Scientist: The target is an SRPBCC family protein from Actinomycetes, with this sequence: MAVTRRVMRGVTPEAVFDVLRDGRTYADWVVGTRAIRVVEAGWPEPGTALHYTIGYGLLRKDDETRATAYEPGRRLEMEAKAWPAGSARIELRAEPVQDGTLVSIEEHPVRGFGALVHNPVLDLSIKIRNLETLRRLERQALRRA

The starting minibinder is: DFLYEFAYELAKEGGSPEEQFLRQLRPFSPMLKDYSEETLEEVAEEADEEDAEILRLMRALAQ

Predicted complex (target, then binder):
């Protein structure tokens, strides 16, 4: 379970969510996502999914994430399958602040992830990945500003 | 996602505590090559002693 935050200066919550609504961009800002195979019609309305290929080094795996809640300009919640151990709930939030937008990623294991809370290598790796992901998201949002 | 699965599979192999620790680092070290230096600096600035050592080892293995 990890929460990662970044203040994105000069970025509006609308600009962040313009990127989030464009399912094809996820290969450009989500660290580890190498390709988007399918963007289901209506993404990210609850019940729709992105189908993607993740990759680290030589390892590749096809997977999906499904939107479970969507409040435009404020919140997107998703469930990503984590074979074989279950799934994780991922929540992205955007809150206006004085000079920009505070964006956060919060990840909660839904099932089968209890041991991950006590693995400092995995925890740090997720933190690094999410900080880099938010930095890339900021770049995408700035292009739309 | 894949990070959770990959780490899980590596942890199952067993071995000495030092060997298990190094095996845990190996899948994550190559990923650092894709990251901006600004991100790594931010993590290093906020790291406690344990996280700082993990990061140092990951960077050393990534070369």
């Amino acid at each position: 379970m990890a929460v990662t935050r970044r203040v994105m200066r000069g970025v509006t919550p609308e600009a962040v969510f313009d990127v989030l609504r464009d399912g094809r961009t996820y290969a450009d800002w989500v660290v580890g996502t190498r390709a988007i195979r399918v963007v289901e019609a209506g993404w990210p309305e609850p019940g729709t999914a992105l189908h993607y290929t993740i990759g680290y080094g030589l390892l590749r795996k096809d997977d999906e994430t499904r939107a479970t809640a969507y409040e435009p300009g404020r919140r997107l919640e998703m469930e990503a399958k984590a074979w074989p151990a279950g799934s994780a709930r991922i929540e992205l939030r955007a809150e206006p602040v004085q000079d920009g937008t505070l964006v956060s990623i919060e990840e909660h294991p839904v099932r089968g992830f209890g041991a991950l809370v006590h693995n400092p290598v995995l925890d740090l790796s997720i933190k690094i990945r999410n900080l880099e992901t938010l930095r890339r998201l900021e770049r995408q949002a700035l292009r739309r500003a | 996602d894949f990070l959770y699965e990959f780490a899980y599979e590596l942890a199952k192999e067993g071995g000495s505590p030092e060997e298990q620790f190094l095996r845990q680092l190996r899948p994550f070290s190559p990923m650092l090559k894709d990251y901006s230096e600004e991100t790594l600096e931010e993590v290093a600035e906020e790291a406690d002693e344990e996280d700082a050592e993990i990061l140092r080892l990951m960077r050393a293995l990534a070369q």

Colleague: Every structure and binding effect here is a computed best guess, not a measurement.

Scientist: For the first round, would I regret ordering Met31Gln?

Colleague: Not really; predicted binding is about unchanged. Either side chain, on the binder's second helix, rests against target Tyr56, so methionine seems dispensable there. The starting design remains our reference for comparison.

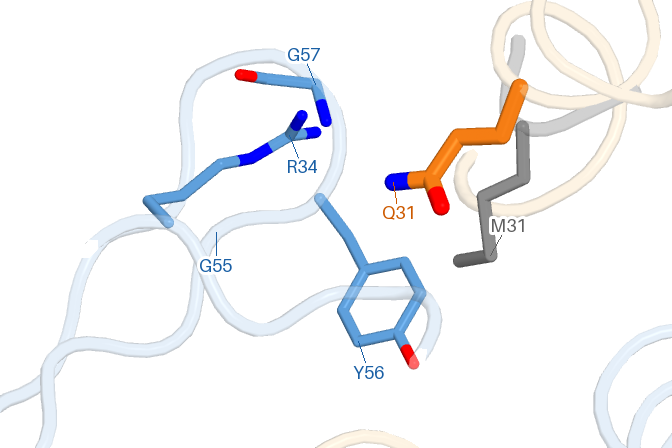
Met31Gln near target Tyr56, with the old side chain gray, the new one orange and target residues blue. Only one of the repeated predictions is pictured each time, with dashes for its possible hydrogen bonds; the discussion ignores those that don't recur across predictions.

Scientist: Judge Phe6Ala/Glu38Arg/Asp51Ser: does binding drop?

Colleague: Yes, it drops in the prediction. Binder position 6 has no steady contact either way, but Arg38 brings positive charge near target Arg135, and Ser51 only grazes target Leu124, where aspartate packed. Repulsion may contribute. The reference stands.

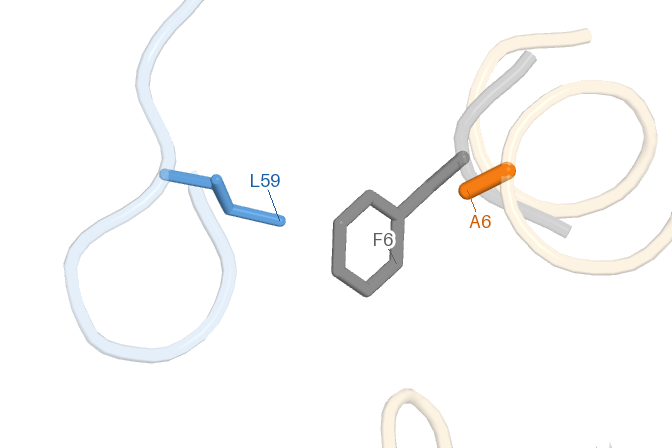
Phe6Ala near target Leu59.

Scientist: After Gln24Gly/Glu50Trp, how well does it bind?

Colleague: Probably far less well, so we discard both. Binder Gln24 and Glu50 lay against target Val121 and Pro120, respectively; now the binder can't be placed reliably. Glycine may loosen the second helix, or tryptophan may crowd the interface.

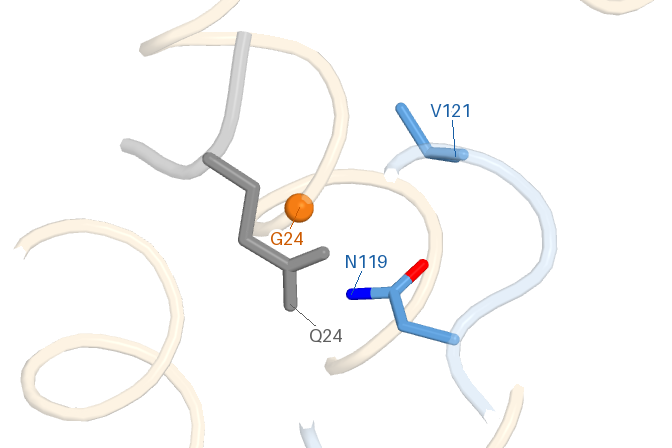
Gln24Gly near target Asn119 and Val121.

Scientist: Would Ser36Tyr compromise the hold on the target?

Colleague: Likely yes, and severely. Binder Ser36, in the loop after the second helix, hydrogen-bonds to target Glu132 through backbone and side chain. Tyrosine leaves no trustworthy pose, perhaps because its ring is too bulky there. Serine stays.

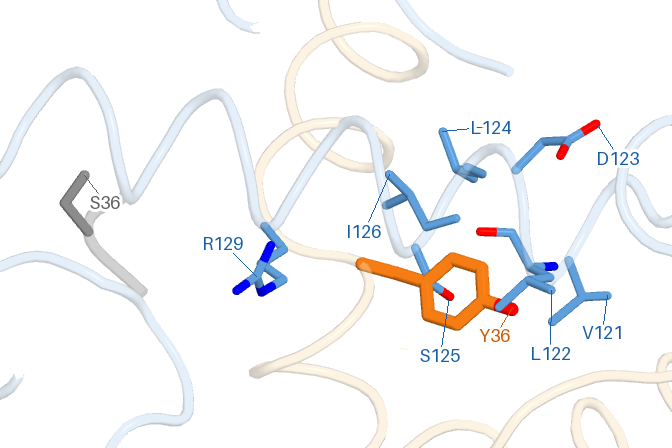
Ser36Tyr overlaid on the earlier pose, with target Leu124, Ser125 and Arg129.

Scientist: Is Gln24Arg/Met31Ser expected to increase affinity?

Colleague: No, little change is expected. These binder positions let go of target Val121 and Tyr56, but the binder shifts, bringing its Glu18 onto Val121 and its Phe21 onto target Asn119 and Leu122. That may compensate. We keep the reference.

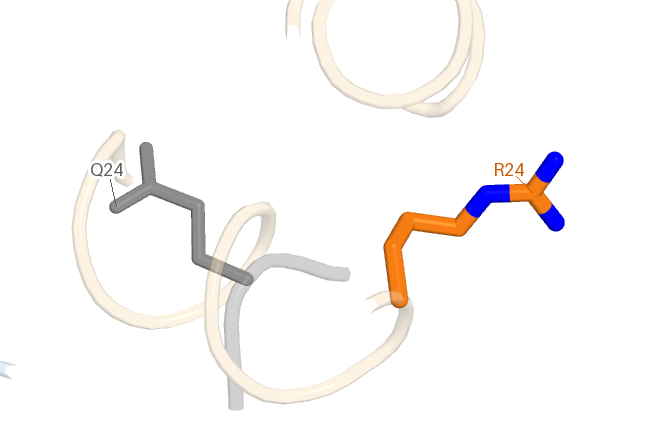
Gln24Arg, with the old binder overlaid on the new pose and no target residue close enough to draw.

Scientist: Would I regret Asp1Ser/Lys12Ala/Val43Ala?

Colleague: No, predicted binding improves, making this the reference. The binder's first residue now brushes target Lys81, Ala82 and Trp83, position 12 stays out of contact, and Ala43 touches target Ile128 more lightly than valine did. Binder Glu38 settles against target Arg135, but the contacts don't clearly explain the gain.

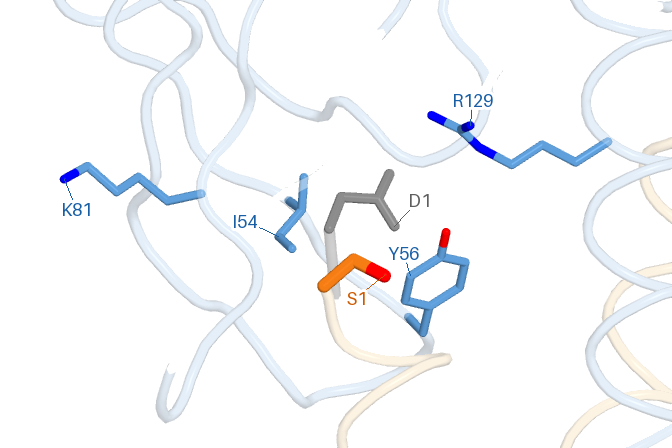
Asp1Ser near target Tyr56 and Lys81.

Scientist: Does binding fall with Glu42Arg?

Colleague: No, it is predicted to climb, and we adopt it. On the binder's third helix, glutamate formed salt bridges with target Arg6 and Arg135. Arginine still packs on target Leu131 and hydrogen-bonds to target Arg5's backbone, while binder Glu38 takes over pairing with Arg6. That rearrangement may outweigh the like charges now close together.

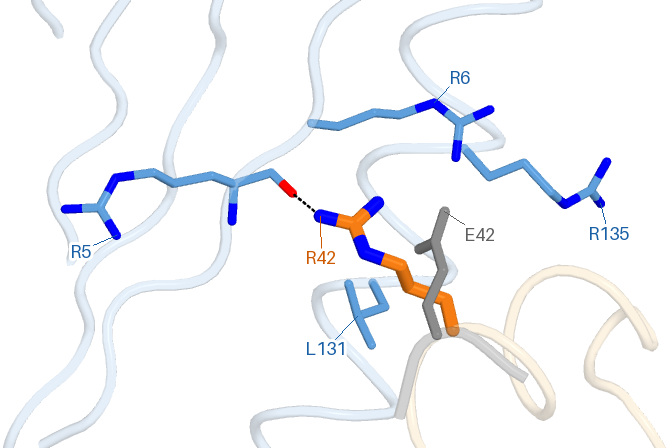
Glu42Arg among target Arg5, Arg6, Leu131 and Arg135.

Scientist: How does it bind after Phe2Trp/Leu32Gln/Glu46Leu?

Colleague: Probably much worse, and the pose moves. Binder Trp2 trades target Leu59 for Ala82, Gln32 abandons leucine's hydrophobic contact with target Ile128, and Leu46 cannot keep glutamate's salt bridge to target Lys127. Any could be responsible; none is kept.

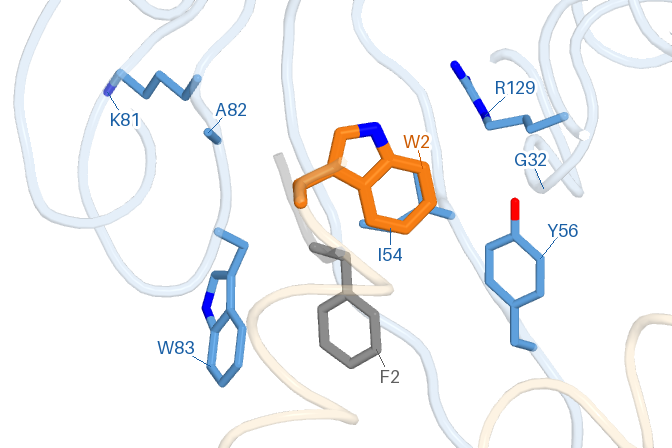
Phe2Trp near target Ile54, Tyr56 and Ala82.

Scientist: Would Leu22Glu/Leu57Arg weaken the hold?

Colleague: Unlikely; it would probably tighten, so this becomes the reference. Neither position, on the binder's second and fourth helices, steadily touches the target before or after, suggesting an indirect effect. Elsewhere, binder Tyr4 gains a hydrogen bond to target Glu107, and binder Phe6 meets target Tyr56.

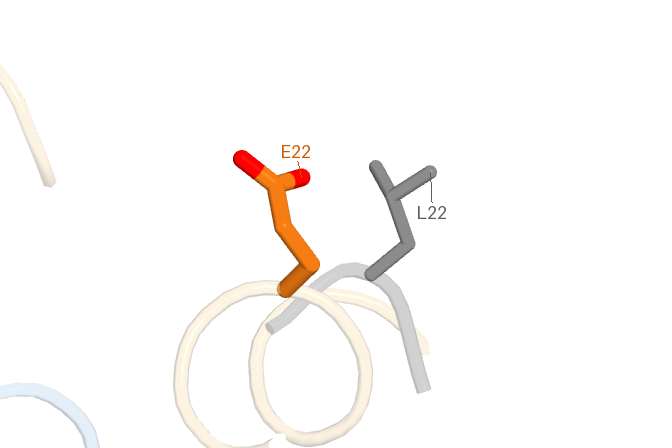
Leu22Glu, with no target residue near enough to show.

Scientist: Should Phe6Met/Gln24Asn/Ser36Asp raise affinity?

Colleague: Yes, an increase is expected, and all three enter the reference. Binder Met6 keeps the contact with target Tyr56, and Asn24 keeps those with target Asn119 and Val121. Asp36 retains the backbone bond to target Glu132 and gives up serine's other hydrogen bonds for a salt bridge with target Arg135. That pairing plausibly helps, though this round doesn't isolate it.

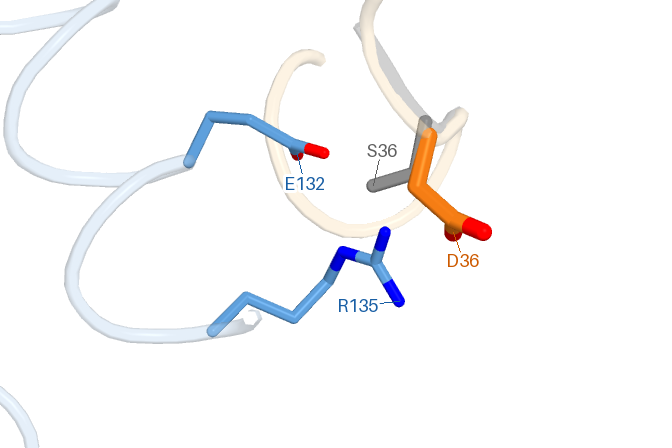
Ser36Asp beside target Glu132 and Arg135.

Scientist: Is Tyr4Phe/Asp36Asn/Ala43Leu an order I'd regret?

Colleague: Probably; predicted binding is far worse, with no dependable pose. The binder loses the hydroxyl that bonded to target Glu107 and the charge that paired with target Arg135, while leucine adds bulk where alanine fitted against target Ile128. The causes can't be separated, and the reference stays.

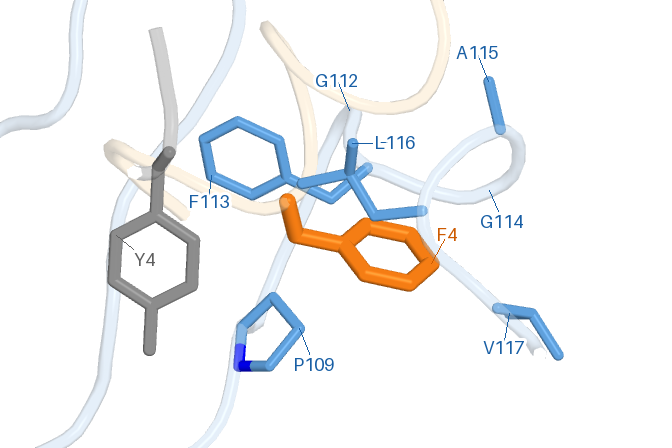
Tyr4Phe overlaid on the earlier pose, near target Pro109, Phe113 and Leu116.

Scientist: Judge Tyr8Asp/Leu55Tyr: does binding drop?

Colleague: Yes, the modelled binding drops, so we pass. Both positions only skimmed the target before. Binder Asp8 now meets target Phe113 and hydrogen-bonds to the backbone of Gly114 and Ala115, while Tyr55 packs on target Ile128. However, binder Phe2 loses target Gly55, Arg60 and Lys61, possibly offsetting those gains.

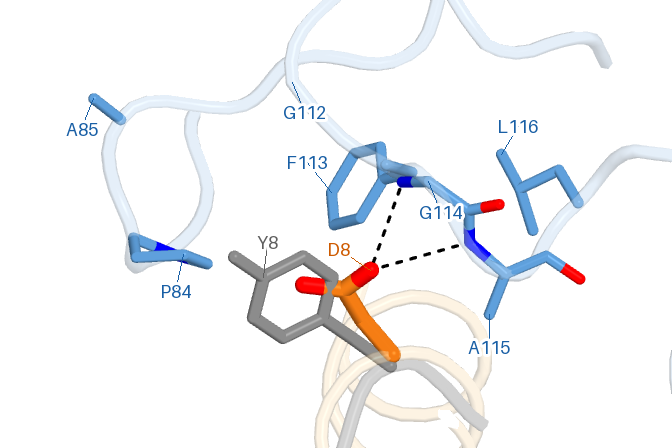
Tyr8Asp near target Phe113, Gly114 and Ala115.

Scientist: How well does it bind after Ala11Leu/Phe21Arg?

Colleague: Probably less well, so neither stays. Binder Leu11 packs on target Ala115 and Leu116, where alanine hardly reached. Arg21 still lies on target Pro120 and Val121, but that nonpolar patch may suit phenylalanine better than a charged residue.

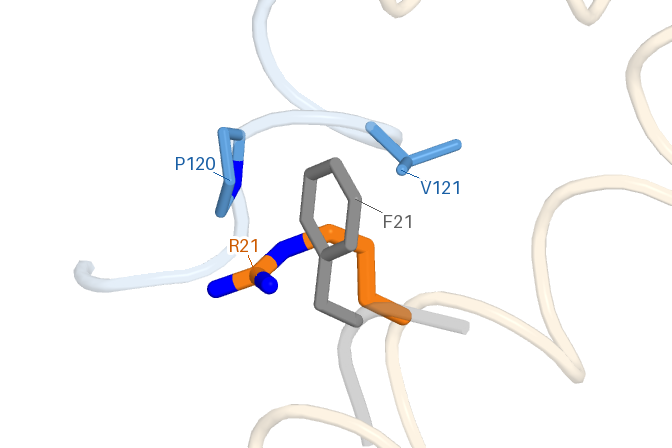
Phe21Arg against target Pro120 and Val121.

Scientist: Would Phe2Ile/Tyr8Asp/Glu46Gln compromise the hold?

Colleague: Likely yes, so we drop them. Binder Phe2 spread across target Ile54 to Tyr56 and Leu59 to Lys61; the smaller isoleucine only grazes that surface. Asp8 again meets target Phe113, and neutral Gln46 forfeits the salt bridge to target Lys127. Both losses could matter.

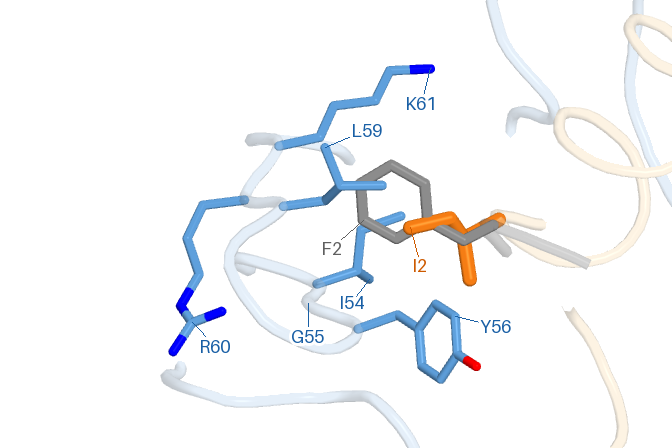
Phe2Ile near target Ile54, Tyr56 and Leu59.

Scientist: Is Met6Ile/Pro27Val/Asp51Ser expected to increase affinity?

Colleague: No, it should stay about level. Binder Ile6 adds target Leu59 to its Tyr56 contact, Val27 preserves the backbone bond to Tyr56, and Ser51 eases off target Leu124. Binder Phe2 again loses Gly55, Arg60 and Lys61, so that loss isn't always decisive. The reference is unchanged.

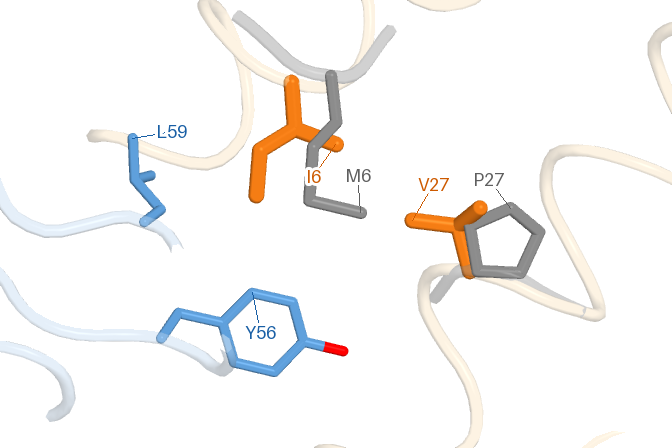
Met6Ile/Pro27Val near target Tyr56 and Leu59.

Scientist: Would I regret ordering Phe28Gly/Asp51Thr/Leu55Asn?

Colleague: Probably; predicted binding falls sharply, so they are set aside. Binder Phe28 covered target Val121, Leu122 and Ser125, Asp51 lay on target Leu124, and Leu55 brushed target Leu124 and Ile128. All three disengage and the pose shifts. Removing the ring may both leave a cavity and destabilize the second helix.

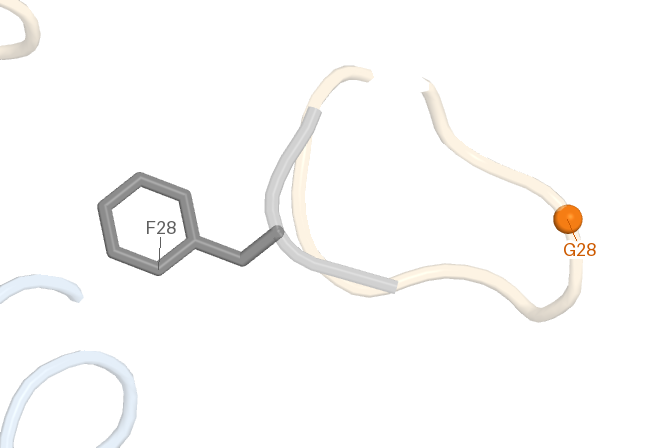
Phe28Gly, with the old binder superimposed on the new pose and no target residue within drawing range.

Scientist: Does binding drop with Leu3Asn/Glu46Phe?

Colleague: Yes, in the prediction, so the reference holds. Binder Leu3 packed on target Ser125, Ile126 and Arg129; polar asparagine keeps only Ile126. Phe46 loses target Lys127, as leucine and glutamine did, which suggests the acid is useful, though it is never replaced alone.

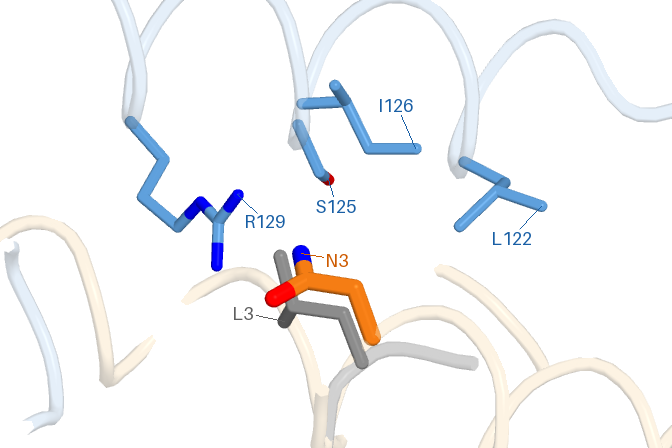
Leu3Asn near target Ser125, Ile126 and Arg129.

Scientist: After Phe28Leu/Tyr35Phe, how well does it bind?

Colleague: Probably less well, and we keep neither. Binder Leu28 holds target Val121 but misses Leu122 and Ser125. In the binder's loop, Phe35 retains tyrosine's contacts with target Val31, Ile128, Arg129 and Glu132. The reduced coverage at 28 looks the likelier cause, though the missing hydroxyl could matter.

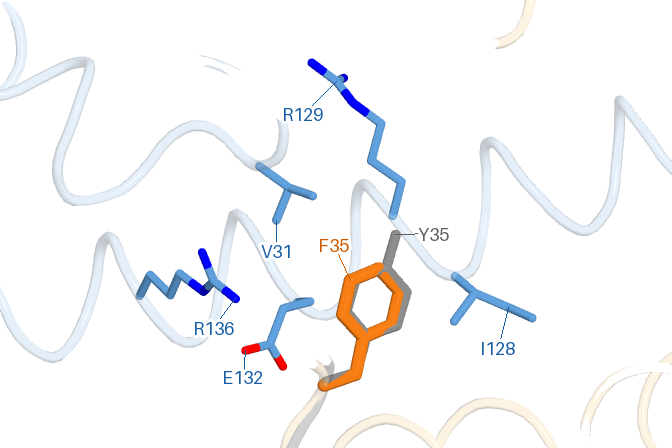
Tyr35Phe among target Val31, Ile128, Arg129 and Glu132.

Scientist: Would Pro30Met/Ala43Arg loosen the hold?

Colleague: Likely yes, and greatly, so both are dropped. The binder shifts, losing Pro30's light touch on target Tyr56 and Ala43's packing on target Ile128. As with leucine, a large side chain at 43 may simply lack room.

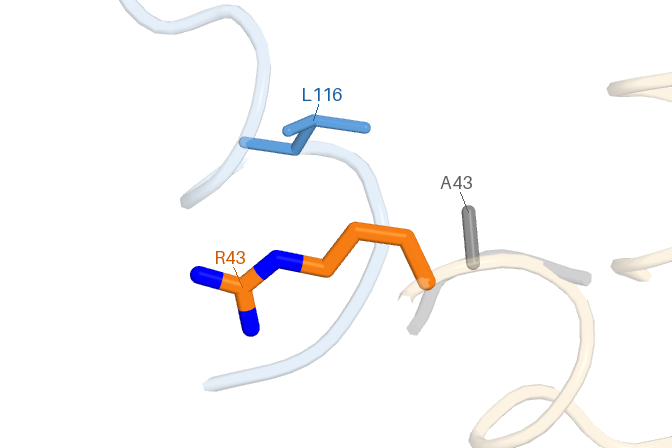
Ala43Arg near target Leu116, with the old binder overlaid on the new pose.

Scientist: Which design comes out best overall?

Colleague: The reference from round ten, carrying Asp1Ser/Phe6Met/Lys12Ala/Leu22Glu/Gln24Asn/Ser36Asp/Glu42Arg/Val43Ala/Leu57Arg. It is predicted to bind far better than the start, with a confidently modelled interface.

Its sequence is: SFLYEMAYELAAEGGSPEEQFERNLRPFSPMLKDYDEETLERAAEEADEEDAEILRRMRALAQ

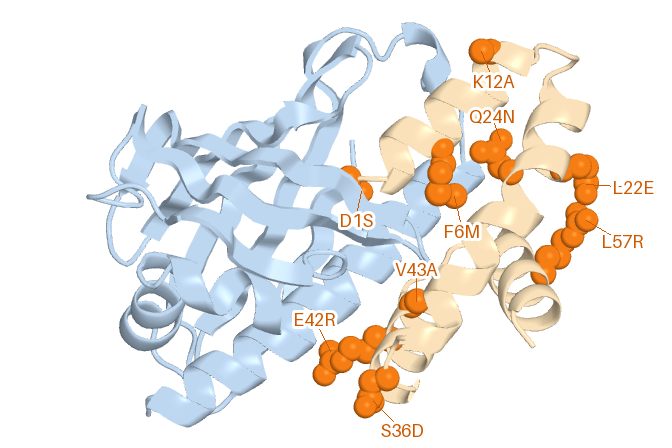
The final complex, with the target pale blue, the binder pale orange and side chains that differ from the start as orange spheres.

Scientist: So what does this target want from a binder?

Colleague: The predictions favor broad hydrophobic coverage, though most positions change only in combination. On the binder's first helix, that means Phe2 across the target strands around Tyr56, Leu3 against target Ile126, and Tyr4 nestled by target Pro109, Phe113 and Leu116 while bonding to Glu107. Binder Phe21 and Phe28 cover the patch around target Val121, while binder Leu32, Tyr35 and a small residue at 43 gather around target Ile128.

They also favor binder acids at 36, 38 and 46, facing target Arg135, Arg6 and Lys127. Yet arginine beats glutamate at binder position 42, so charge must be judged alongside its neighbors. Binder positions 6 and 31 appear more tolerant. The things to avoid are bulk at 36 or 43, shrinking the rings at 2 or 28, removing the acid at 46, and putting polar or charged side chains in place of the hydrophobic ones at 3, 21 and 32.